# Substitutions at an antibody interface with a DUF3775 domain-containing protein

The target is a DUF3775 domain-containing protein from Thioalkalivibrio, and the binder is an antibody Fv with one heavy-chain and one light-chain variable domain, each numbered sequentially from its first residue.

Target sequence: MPEPSNLLQVNPDIIQRLVDLARQIDSQEFTGIPEDPEVQAGSAEVVALTEQEFDSTADEFRSIINDLDPEQQQQVVALFRLGRGDYAFEEWEDALAEAREDWNVNTADYLLGHPMLSDSLTSGMILHGYSVE

Starting antibody, the first reference: VH: EVQLVESGGGLVQPGGSLRLSCAASGYTYINSVTNWVRQAPGKGLEWVGWITEKRGKTTYAADFKRRFTFSLDTSKSTAYLQMNSLRAEDTAVYYCAKRVLIYGESWIIKFVWGQGTLVTVSS VL: DIQLTQSPSSLSASVGDRVTITCSASQDVNNLLNWYQQKPGKAPKVLIYFATNLQSGVPSRFSGSGSGTDFTLTISSLQPEDFATYYCQQLSSVPHTFGQGTKVEIK

Folding the sequences together gives this model.
Amino acid sequence: MPEPSNLLQVNPDIIQRLVDLARQIDSQEFTGIPEDPEVQAGSAEVVALTEQEFDSTADEFRSIINDLDPEQQQQVVALFRLGRGDYAFEEWEDALAEAREDWNVNTADYLLGHPMLSDSLTSGMILHGYSVE
Amino acid sequence: EVQLVESGGGLVQPGGSLRLSCAASGYTYINSVTNWVRQAPGKGLEWVGWITEKRGKTTYAADFKRRFTFSLDTSKSTAYLQMNSLRAEDTAVYYCAKRVLIYGESWIIKFVWGQGTLVTVSS
Amino acid sequence: DIQLTQSPSSLSASVGDRVTITCSASQDVNNLLNWYQQKPGKAPKVLIYFATNLQSGVPSRFSGSGSGTDFTLTISSLQPEDFATYYCQQLSSVPHTFGQGTKVEIK
């Protein structure tokens, strides 16, 4: 069984949970059309439920990120930027340096403000050699 | 199948210039680096440097900074190594190499090397 | 720059022998160390990546171990096609230096 790189200092199970939460957020944006178009078209109740589900999922995402120390938060941001394609795997130290320079207490909201968050975290993990799913 | 093919090697006089190419094919669009590695006849492997595909950022081993320049033509999936002020000690086989991800049943990390191109610097 | 020192620089062995090659780094390189095999006139071929992972298509008689500064490539039962030169390379920091090589010759 292949071993991942030793560069990532955050428990990969935590990252997997972040990916799962981000997928829920991305999936709802991507599939904003109801399963049955007639049932879901334009109702205020549908919009409110979707916003409640988004808020609850985002709140859990924020809670997980906020429980990490600042260095770990920087690793998650570097992982995201790696997976987004800003950096090649070989540039991991550069990605960490940028994340350290940019770090502030709003890390979770920074991440949540990006489309393709789940895909970026997934690609970053794969580049480090982890299985993700 | 991922392939790298170097070309542009040949015989050149000291002080001359030569441009090597590294054409890549058969991989997905994932940000990667193109490494250049050389091997003088009968000697070991020497890392020359790299260029990153998306940012175009170059890094050179110290001995090459002044005389070698990496560049890209993304439309042709080709990296270039421009060598100037060539010396006899630059005689070597020049390889390009990449780390790539290939998706099959799962993601596979693969390190791919080209076959190399010979540069001979001789009077 | 991180220096990689391979030991031994060369060795003679017979088919069927267990062969062990070491690579020592001057600084911690985590597990970012690759092993390569090179036959005369050919490009290097990756055997092991991230210190321990067998590259697809490489026979299982090859294995890698180690982390940090001390790494080992092992050939459990040497075959005629394994007579070659072996290199380690660290990928932890630029420049991505190579070891000086270990030549494995027939005894």
């Amino acid at each position: 069984m292949p071993e991942p790189s030793n560069l990532l200092q955050v428990n990969p199970d935590i990252i997997q949970r972040l990916v799962d939460l981000a997928r829920q957020i991305d999936s709802q944006e991507f599939t904003g059309i109801p399963e049955d178009p007639e049932v879901q078209a334009g109702s205020a109740e549908v919009v409110a439920l979707t916003e409640q589900e988004f808020d609850s999922t985002a709140d859990e995402f924020r809670s997980i990120i906020n429980d990490l120390d600042p260095e770990q938060q920087q690793q998650v941001v570097a992982l995201f930027r790696l997976g987004r394609g800003d950096y090649a795997f070989e540039e991991w130290e550069d990605a960490l340096a940028e994340a350290r320079e940019d770090w502030n207490v709003n890390t979770a909201d920074y991440l949540l403000g990006h489309p393709m968050l789940s895909d970026s975290l997934t690609s970053g993990m794969i580049l480090h050699g982890y299985s993700v799913e | 199948e991922v392939q790298l093919v170097e070309s542009g090697g040949g015989l050149v006089q000291p002080g001359g210039s030569l441009r090597l190419s590294c054409a890549a094919s058969g991989y997905t669009y994932i940000n990667s680096v193109t490494n250049w590695v050389r091997q003088a006849p009968g000697k070991g492997l020497e890392w020359v440097g790299w260029i990153t595909e998306k940012r175009g950022k170059t890094t050179y081993a110290a001995d090459f900074k002044r005389r070698f320049t990496f560049s890209l033509d993304t439309s042709k999936s080709t990296a270039y190594l421009q060598m100037n002020s060539l010396r006899a000690e630059d005689t070597a086989v020049y390889y390009c190499a990449k780390r790539v991800l290939i998706y099959g049943e799962s993601w596979i990390i693969k390190f791919v090397w080209g076959q190399g191109t010979l540069v001979t610097v001789s009077s | 720059d991180i220096q990689l020192t391979q030991s031994p620089s060369s060795l003679s062995a017979s088919v069927g022998d267990r062969v062990t090659i070491t690579c020592s780094a001057s600084q911690d390189v985590n597990n970012l160390l690759n092993w390569y095999q090179q036959k005369p006139g050919k490009a290097p071929k990756v055997l092991i990546y991230f210190a321990t992972n067998l590259q697809s298509g490489v026979p299982s008689r090859f294995s890698g171990s180690g982390s940090g500064t001390d790494f080992t490539l092992t050939i459990s039962s040497l075959q005629p096609e394994d007579f070659a030169t072996y290199y380690c390379q660290q990928l932890s920091s630029v420049p991505h230096t190579f070891g000086q090589g270990t030549k494995v010759e027939i005894k």

Every structure, gain, loss and neutral result described here is computed, not measured.

1. What happens when a long, charged side chain in the second heavy-chain loop becomes a greasy one? The candidate carries heavy-chain R55I. In the reference, heavy-chain Arg55, in CDR-H2, lies against target Tyr87. Predicted affinity stays about level, so the reference is kept. Ile55 makes no lasting contact with the target, which suggests that the Arg55 contact contributes little in this pose.

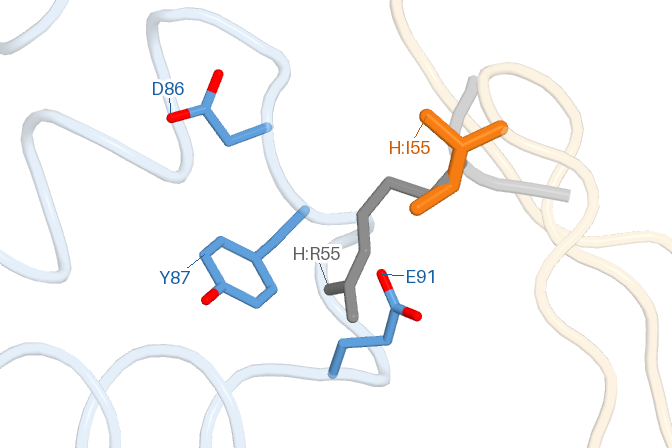
Close-up of heavy-chain R55I with target Asp86, Tyr87 and Glu91; the old side chain is gray, the new one orange and the target residues blue. The close-ups each come from a single predicted structure, whose polar contacts are dashed; a bond that most other predictions lack is treated as absent in the text.

2. Can three loop positions change their backbone character at once? This candidate combines heavy-chain V33P + heavy-chain I109P + light-chain N31G. Heavy-chain Val33 (CDR-H1) rests on target Glu90, and heavy-chain Ile109 (CDR-H3) just grazes Leu127 and Gly129. Light-chain Asn31 (CDR-L1) does more: its side chain hydrogen-bonds to the backbone of target Pro4 and Asn6 and lies against Ser5 and Asn6. The combination is predicted to impair binding severely, and the reference stays. The model settles on no clear binding pose, so there are no new contacts to read. Glycine has no side chain with which to replace the Asn31 hydrogen bonds, which may be part of the problem, but the three substitutions cannot be judged separately.

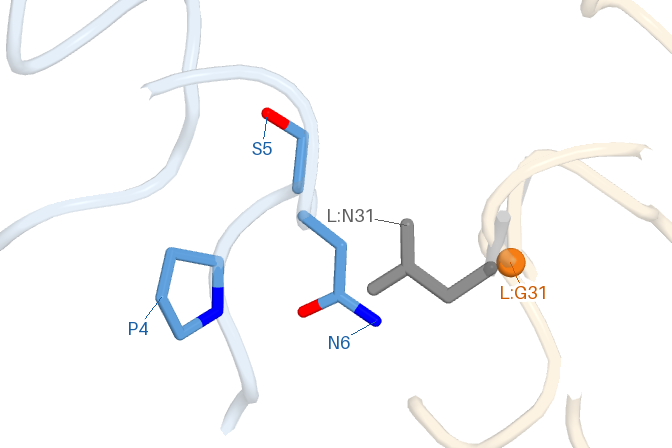
Close-up of light-chain N31G, with the candidate laid onto the reference pose, beside target Pro4, Ser5 and Asn6.

3. How does the interface respond to a new negative charge on one chain and two smaller side chains on the other? The candidate is heavy-chain N31D + light-chain N31T + light-chain Y49I. Heavy-chain Asn31 (CDR-H1) hydrogen-bonds to the backbone of target Gly85 and Tyr87 and sits against Ala88. Light-chain Asn31 holds the Pro4 to Asn6 stretch as before, while light-chain Tyr49, a framework residue, only brushes Pro2. This candidate is predicted to bind far more weakly, and the reference is unchanged. Again no reliable pose emerges. Asp31 would bring a negative charge close to a stretch that includes Asp86, Glu90 and Glu91, so repulsion is a plausible contributor, though not one this trial isolates.

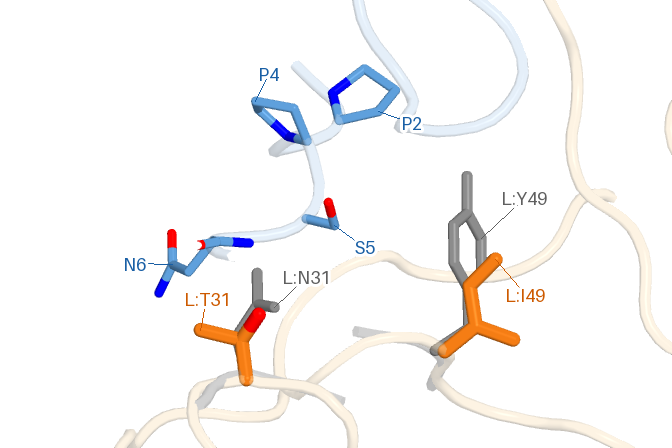
Close-up of light-chain N31T and Y49I, with the candidate laid onto the reference pose, beside target Pro2, Pro4, Ser5 and Asn6.

4. Does a broad aromatic ring at the light-chain edge suit the target, alongside a milder change of one positive residue for another? Here heavy-chain R55K is paired with light-chain N30W. Arg55 touches target Tyr87, and light-chain Asn30 (CDR-L1) sits against Asn6 and Leu7. The pair is expected to hurt binding, so the reference remains. Lys55 only skims Asp86 and Tyr87, Trp30 covers the same two residues that Asn30 did, and heavy-chain Asn31 now also reaches Tyr87. These contacts do not explain the loss, and neither substitution can be singled out.

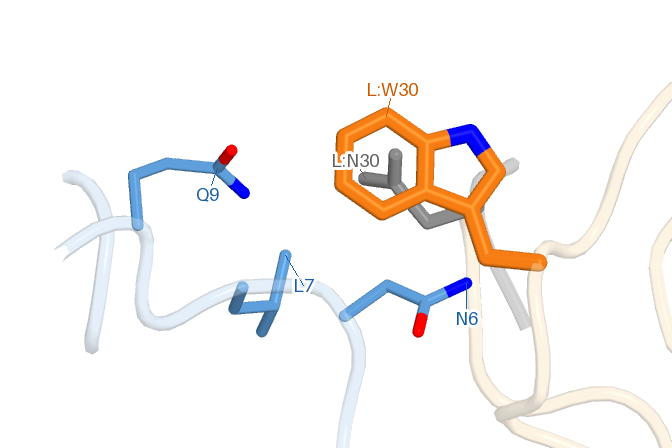
Close-up of light-chain N30W with target Asn6, Leu7 and Gln9.

5. How much does one leucine in the third heavy-chain loop matter? Heavy-chain L101G tests it alone. Leu101, in CDR-H3, lies against target Leu127, one greasy side chain on another. Without it, predicted affinity falls, and the reference is retained. Gly101 has no lasting contact, the modelled pose shifts, and light-chain Phe50 loses its hold on Pro4. The likely reason is simple: glycine offers no hydrophobic side chain to cover Leu127.

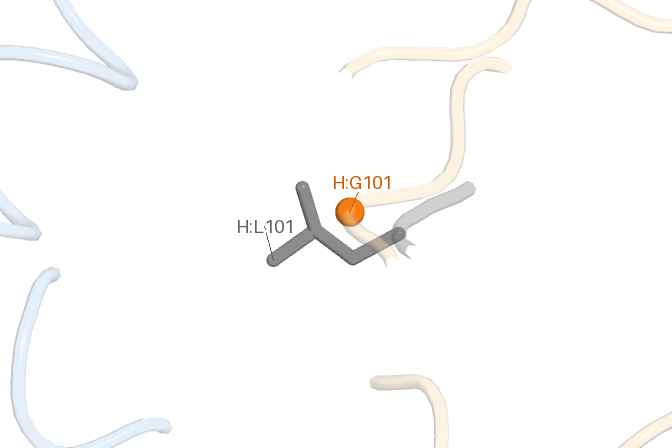
Close-up of heavy-chain L101G, with the old binder laid onto the new pose; no target residue is close enough to be drawn.

6. Would a polar side chain serve at that same leucine position, with two further changes nearby? The candidate carries heavy-chain S32K + heavy-chain R55A + heavy-chain L101N. Ser32 (CDR-H1) merely grazes target Ala88, Arg55 touches Tyr87, and Leu101 covers Leu127. Binding is predicted to be far weaker, and the reference holds its place. The model gives no dependable pose. Polar asparagine is a poor match for greasy Leu127, in line with the loss seen for L101G, but S32K and R55A may also contribute.

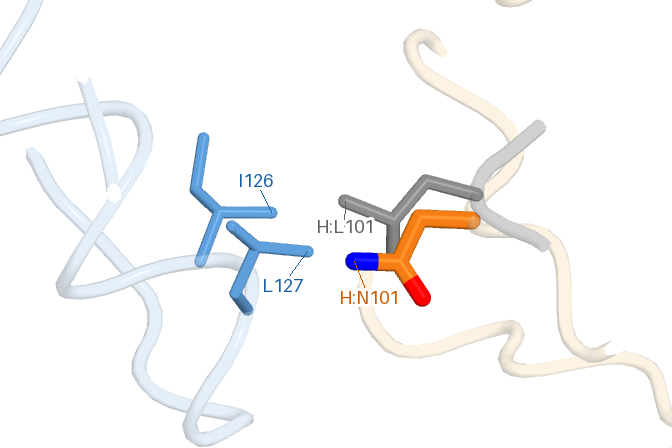
Close-up of heavy-chain L101N, with the candidate laid onto the reference pose, beside target Ile126 and Leu127.

7. What if the side chain facing target Glu90 is simply trimmed? Heavy-chain V33A replaces Val33, which rests on Glu90, with the smaller alanine. This single substitution is predicted to improve binding, and the candidate becomes the new reference. Ala33 still meets Glu90, but the pose shifts around it. Heavy-chain Asn35 now hydrogen-bonds to Glu90, Asn31 lies against Tyr87, and Thr52 reaches Ala88. In exchange, three hydrogen bonds to the target backbone disappear: heavy-chain Asn31 to Tyr87, heavy-chain Arg99 to Leu127, and light-chain Asn31 to Pro4. A smaller residue may leave room for a better fit around Glu90.

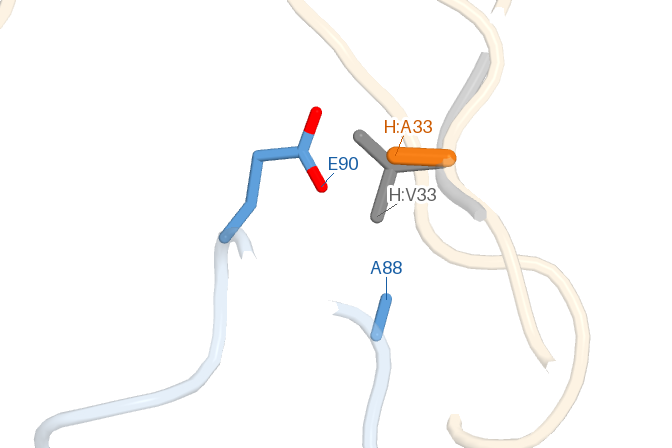
Close-up of heavy-chain V33A with target Ala88 and Glu90.

8. Can the new neighbor of Glu90 be acidic, and can a light-chain aromatic grow larger? The candidate is heavy-chain N35D + light-chain F50W. In the reference, heavy-chain Asn35 (CDR-H1) hydrogen-bonds to target Glu90, while light-chain Phe50 (CDR-L2) lies against Phe89, His128 and Gly129. Predicted affinity falls sharply, and the reference stays. Asp35 places a negative charge near the negative Glu90, a probable source of repulsion. Trp50 keeps His128 and Gly129 but loses Phe89, so its share of the loss remains open.

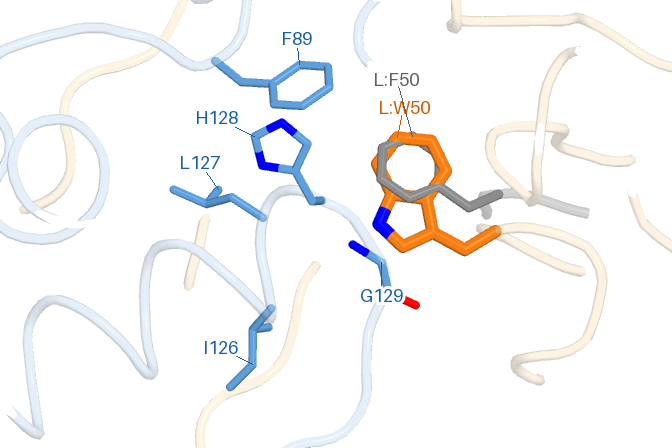
Close-up of light-chain F50W with target Phe89, Ile126, Leu127, His128 and Gly129.

9. Is there room for bulk and grease around Glu90? This candidate joins heavy-chain A33W + heavy-chain N35I + light-chain S92T. Ala33 rests on target Glu90, Asn35 hydrogen-bonds to it, and light-chain Ser92 (CDR-L3) just brushes Pro4 and Asn6. The set is predicted to impair binding badly, and the reference is kept. No clear pose is found. Isoleucine's side chain cannot replace the hydrogen bond from Asn35, which may account for some of the loss, though the much larger Trp33 is an equally open suspect.

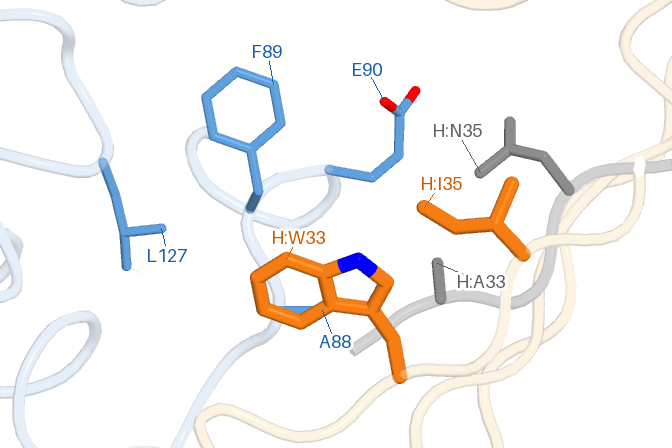
Close-up of heavy-chain A33W and N35I with target Ala88, Phe89, Glu90 and Leu127.

10. Can residues with no target contact be given one? The candidate carries heavy-chain Y103K + heavy-chain I109V + light-chain H96Y. Neither heavy-chain Tyr103 (CDR-H3) nor light-chain His96 (CDR-L3) has a lasting contact, while heavy-chain Ile109 lies against target Ile126 and Leu127. Together the three are expected to help, and this candidate becomes the reference. Lys103 forms a salt bridge with Asp119, a natural pairing of opposite charges. Tyr96 hydrogen-bonds to Asn6 and rests on Glu90, while Val109 keeps only Ile126. The gain belongs to the set, not to any one member.

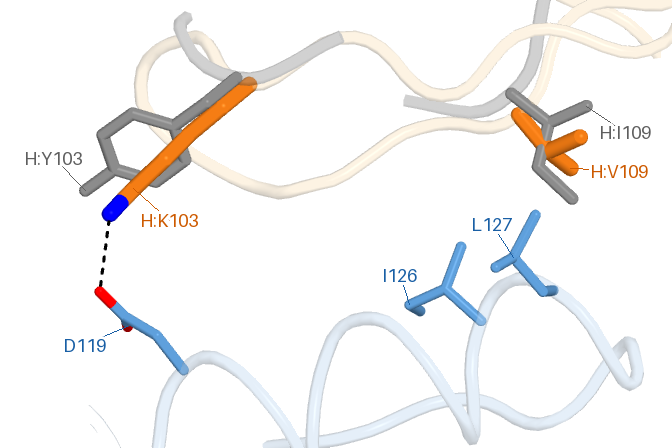
Close-up of heavy-chain I109V and Y103K with target Asp119, Ile126 and Leu127.

11. What follows if valine returns at position 33 while a nearby arginine becomes lysine? This is heavy-chain A33V + heavy-chain R99K. Ala33 rests on target Glu90; Arg99 (CDR-H3) covers Phe89 and Leu127 and forms a salt bridge with Glu90. The pair is predicted to bind far more weakly, so the reference stands. Val33 still meets Glu90. Lys99 keeps Phe89 and Leu127 and hydrogen-bonds to the backbone of Leu127, but gives up the salt bridge. Elsewhere, heavy-chain Arg55 gains a salt bridge with Glu91, Thr52 loses Ala88 and Leu101 loses Ile126. These modest exchanges do not account for so large a drop, although the return of valine does reverse a substitution that helped on its own.

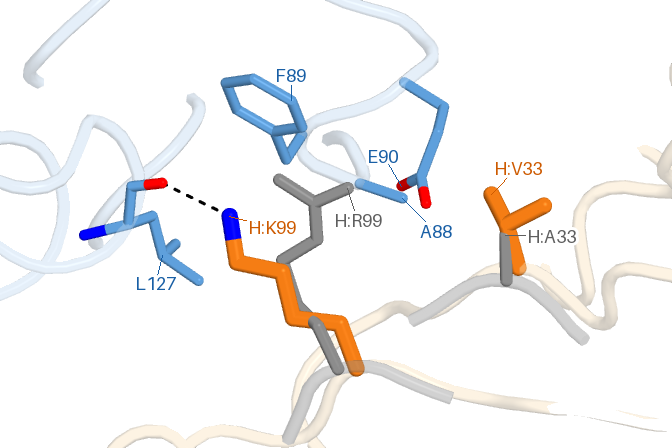
Close-up of heavy-chain R99K and A33V with target Ala88, Phe89, Glu90 and Leu127.

12. Does the light-chain tyrosine at position 96 need to be a tyrosine? Light-chain Y96D removes a residue that hydrogen-bonds to target Asn6 and rests on Glu90. Predicted affinity barely moves, and the reference is retained. Asp96 makes no lasting contact. Light-chain Asn31 gains a hydrogen bond to the backbone of Gly129 and lies against it, while heavy-chain Asn31 loses its bond to the backbone of Asp86 and light-chain Phe50 loses Phe89. The gains may offset the losses, so Tyr96 looks useful but not essential.

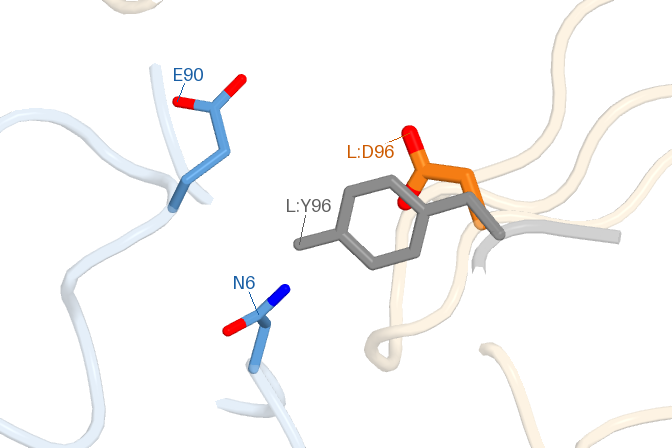
Close-up of light-chain Y96D with target Asn6 and Glu90.

13. Can a rigid, uncharged residue stand in for Arg99? Heavy-chain R99P tests this alone, replacing the side chain that covers target Phe89 and Leu127 and forms a salt bridge with Glu90. The candidate is predicted to bind more weakly, and the reference remains. Pro99 touches only Glu90. Heavy-chain Val109 picks up Leu127, light-chain Leu91 reaches Phe89, and light-chain Asn31 hydrogen-bonds to the backbone of Gly129, but these do not make up the difference. Proline carries no positive charge to answer Glu90, which probably matters.

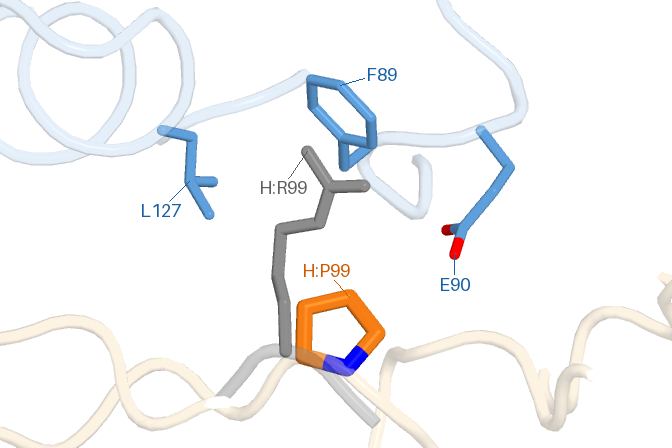
Close-up of heavy-chain R99P with target Phe89, Glu90 and Leu127.

14. And if position 99 stays positive while the light-chain edge is pared back? The candidate is heavy-chain R99K + light-chain N30G. Arg99 has the contacts just described, and light-chain Asn30 lies against target Leu7. Predicted affinity rises, and this candidate becomes the reference. Lys99 still covers Phe89 and Leu127 and now hydrogen-bonds to the backbone of Leu127, though the salt bridge with Glu90 is gone. Gly30 only skims Leu7, and heavy-chain Leu101 loses Ile126. Lysine keeps both a positive charge and a long chain here, which may be why it is tolerated, but the gain cannot be divided between the two substitutions.

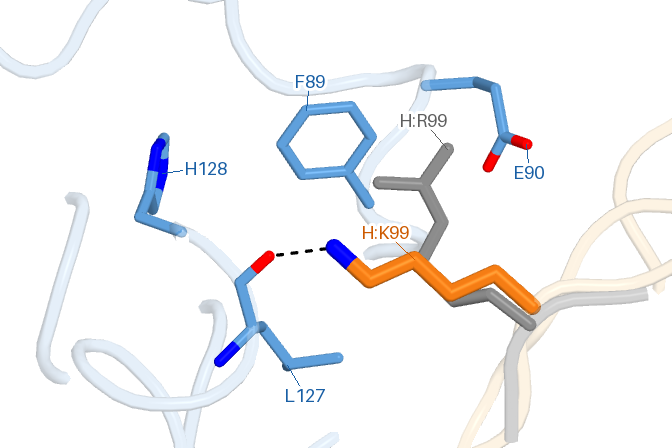
Close-up of heavy-chain R99K with target Phe89, Glu90, Leu127 and His128.

This last candidate is the best overall, and it is predicted to bind far more tightly than the starting antibody. It carries heavy-chain V33A + R99K + Y103K + I109V and light-chain N30G + H96Y.

Best antibody: VH: EVQLVESGGGLVQPGGSLRLSCAASGYTYINSATNWVRQAPGKGLEWVGWITEKRGKTTYAADFKRRFTFSLDTSKSTAYLQMNSLRAEDTAVYYCAKKVLIKGESWIVKFVWGQGTLVTVSS VL: DIQLTQSPSSLSASVGDRVTITCSASQDVGNLLNWYQQKPGKAPKVLIYFATNLQSGVPSRFSGSGSGTDFTLTISSLQPEDFATYYCQQLSSVPYTFGQGTKVEIK

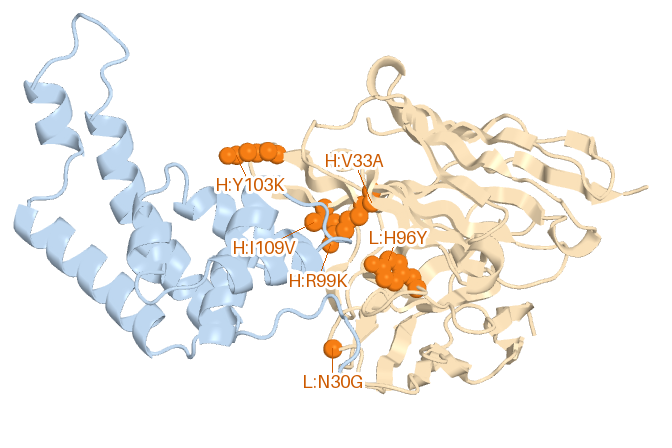
The whole complex of the best antibody and the target, with the target pale blue, the binder pale orange and the side chains that differ from the start shown as orange spheres.

What does this target want from a binder? The predictions favor a small residue at heavy-chain 33, beside target Glu90: alanine helps on its own, while proline, tryptophan and a return to valine appear only in candidates that fare much worse. Next to it, heavy-chain Asn35 supplies a hydrogen bond to Glu90, and both aspartate and isoleucine there come with large predicted losses, always in company. Heavy-chain 99 favors a long, positive side chain over Phe89 and Leu127; proline alone is worse. Heavy-chain 101 calls for a greasy residue against Leu127, since glycine alone costs affinity. Lysines suit the acidic spots, with Lys103 facing Asp119 and the untested Lys57 facing Asp94. On the light chain, Asn31 and Phe50 are best left alone, though their replacements were never tried singly. Position 30 accepts glycine in the best candidate, and heavy-chain 55 and light-chain 96 are more forgiving. Above all, the predictions advise against adding negative charge beside Glu90 and its acidic neighbors, bulk at heavy-chain 33, or proline in the heavy-chain loops that meet the target.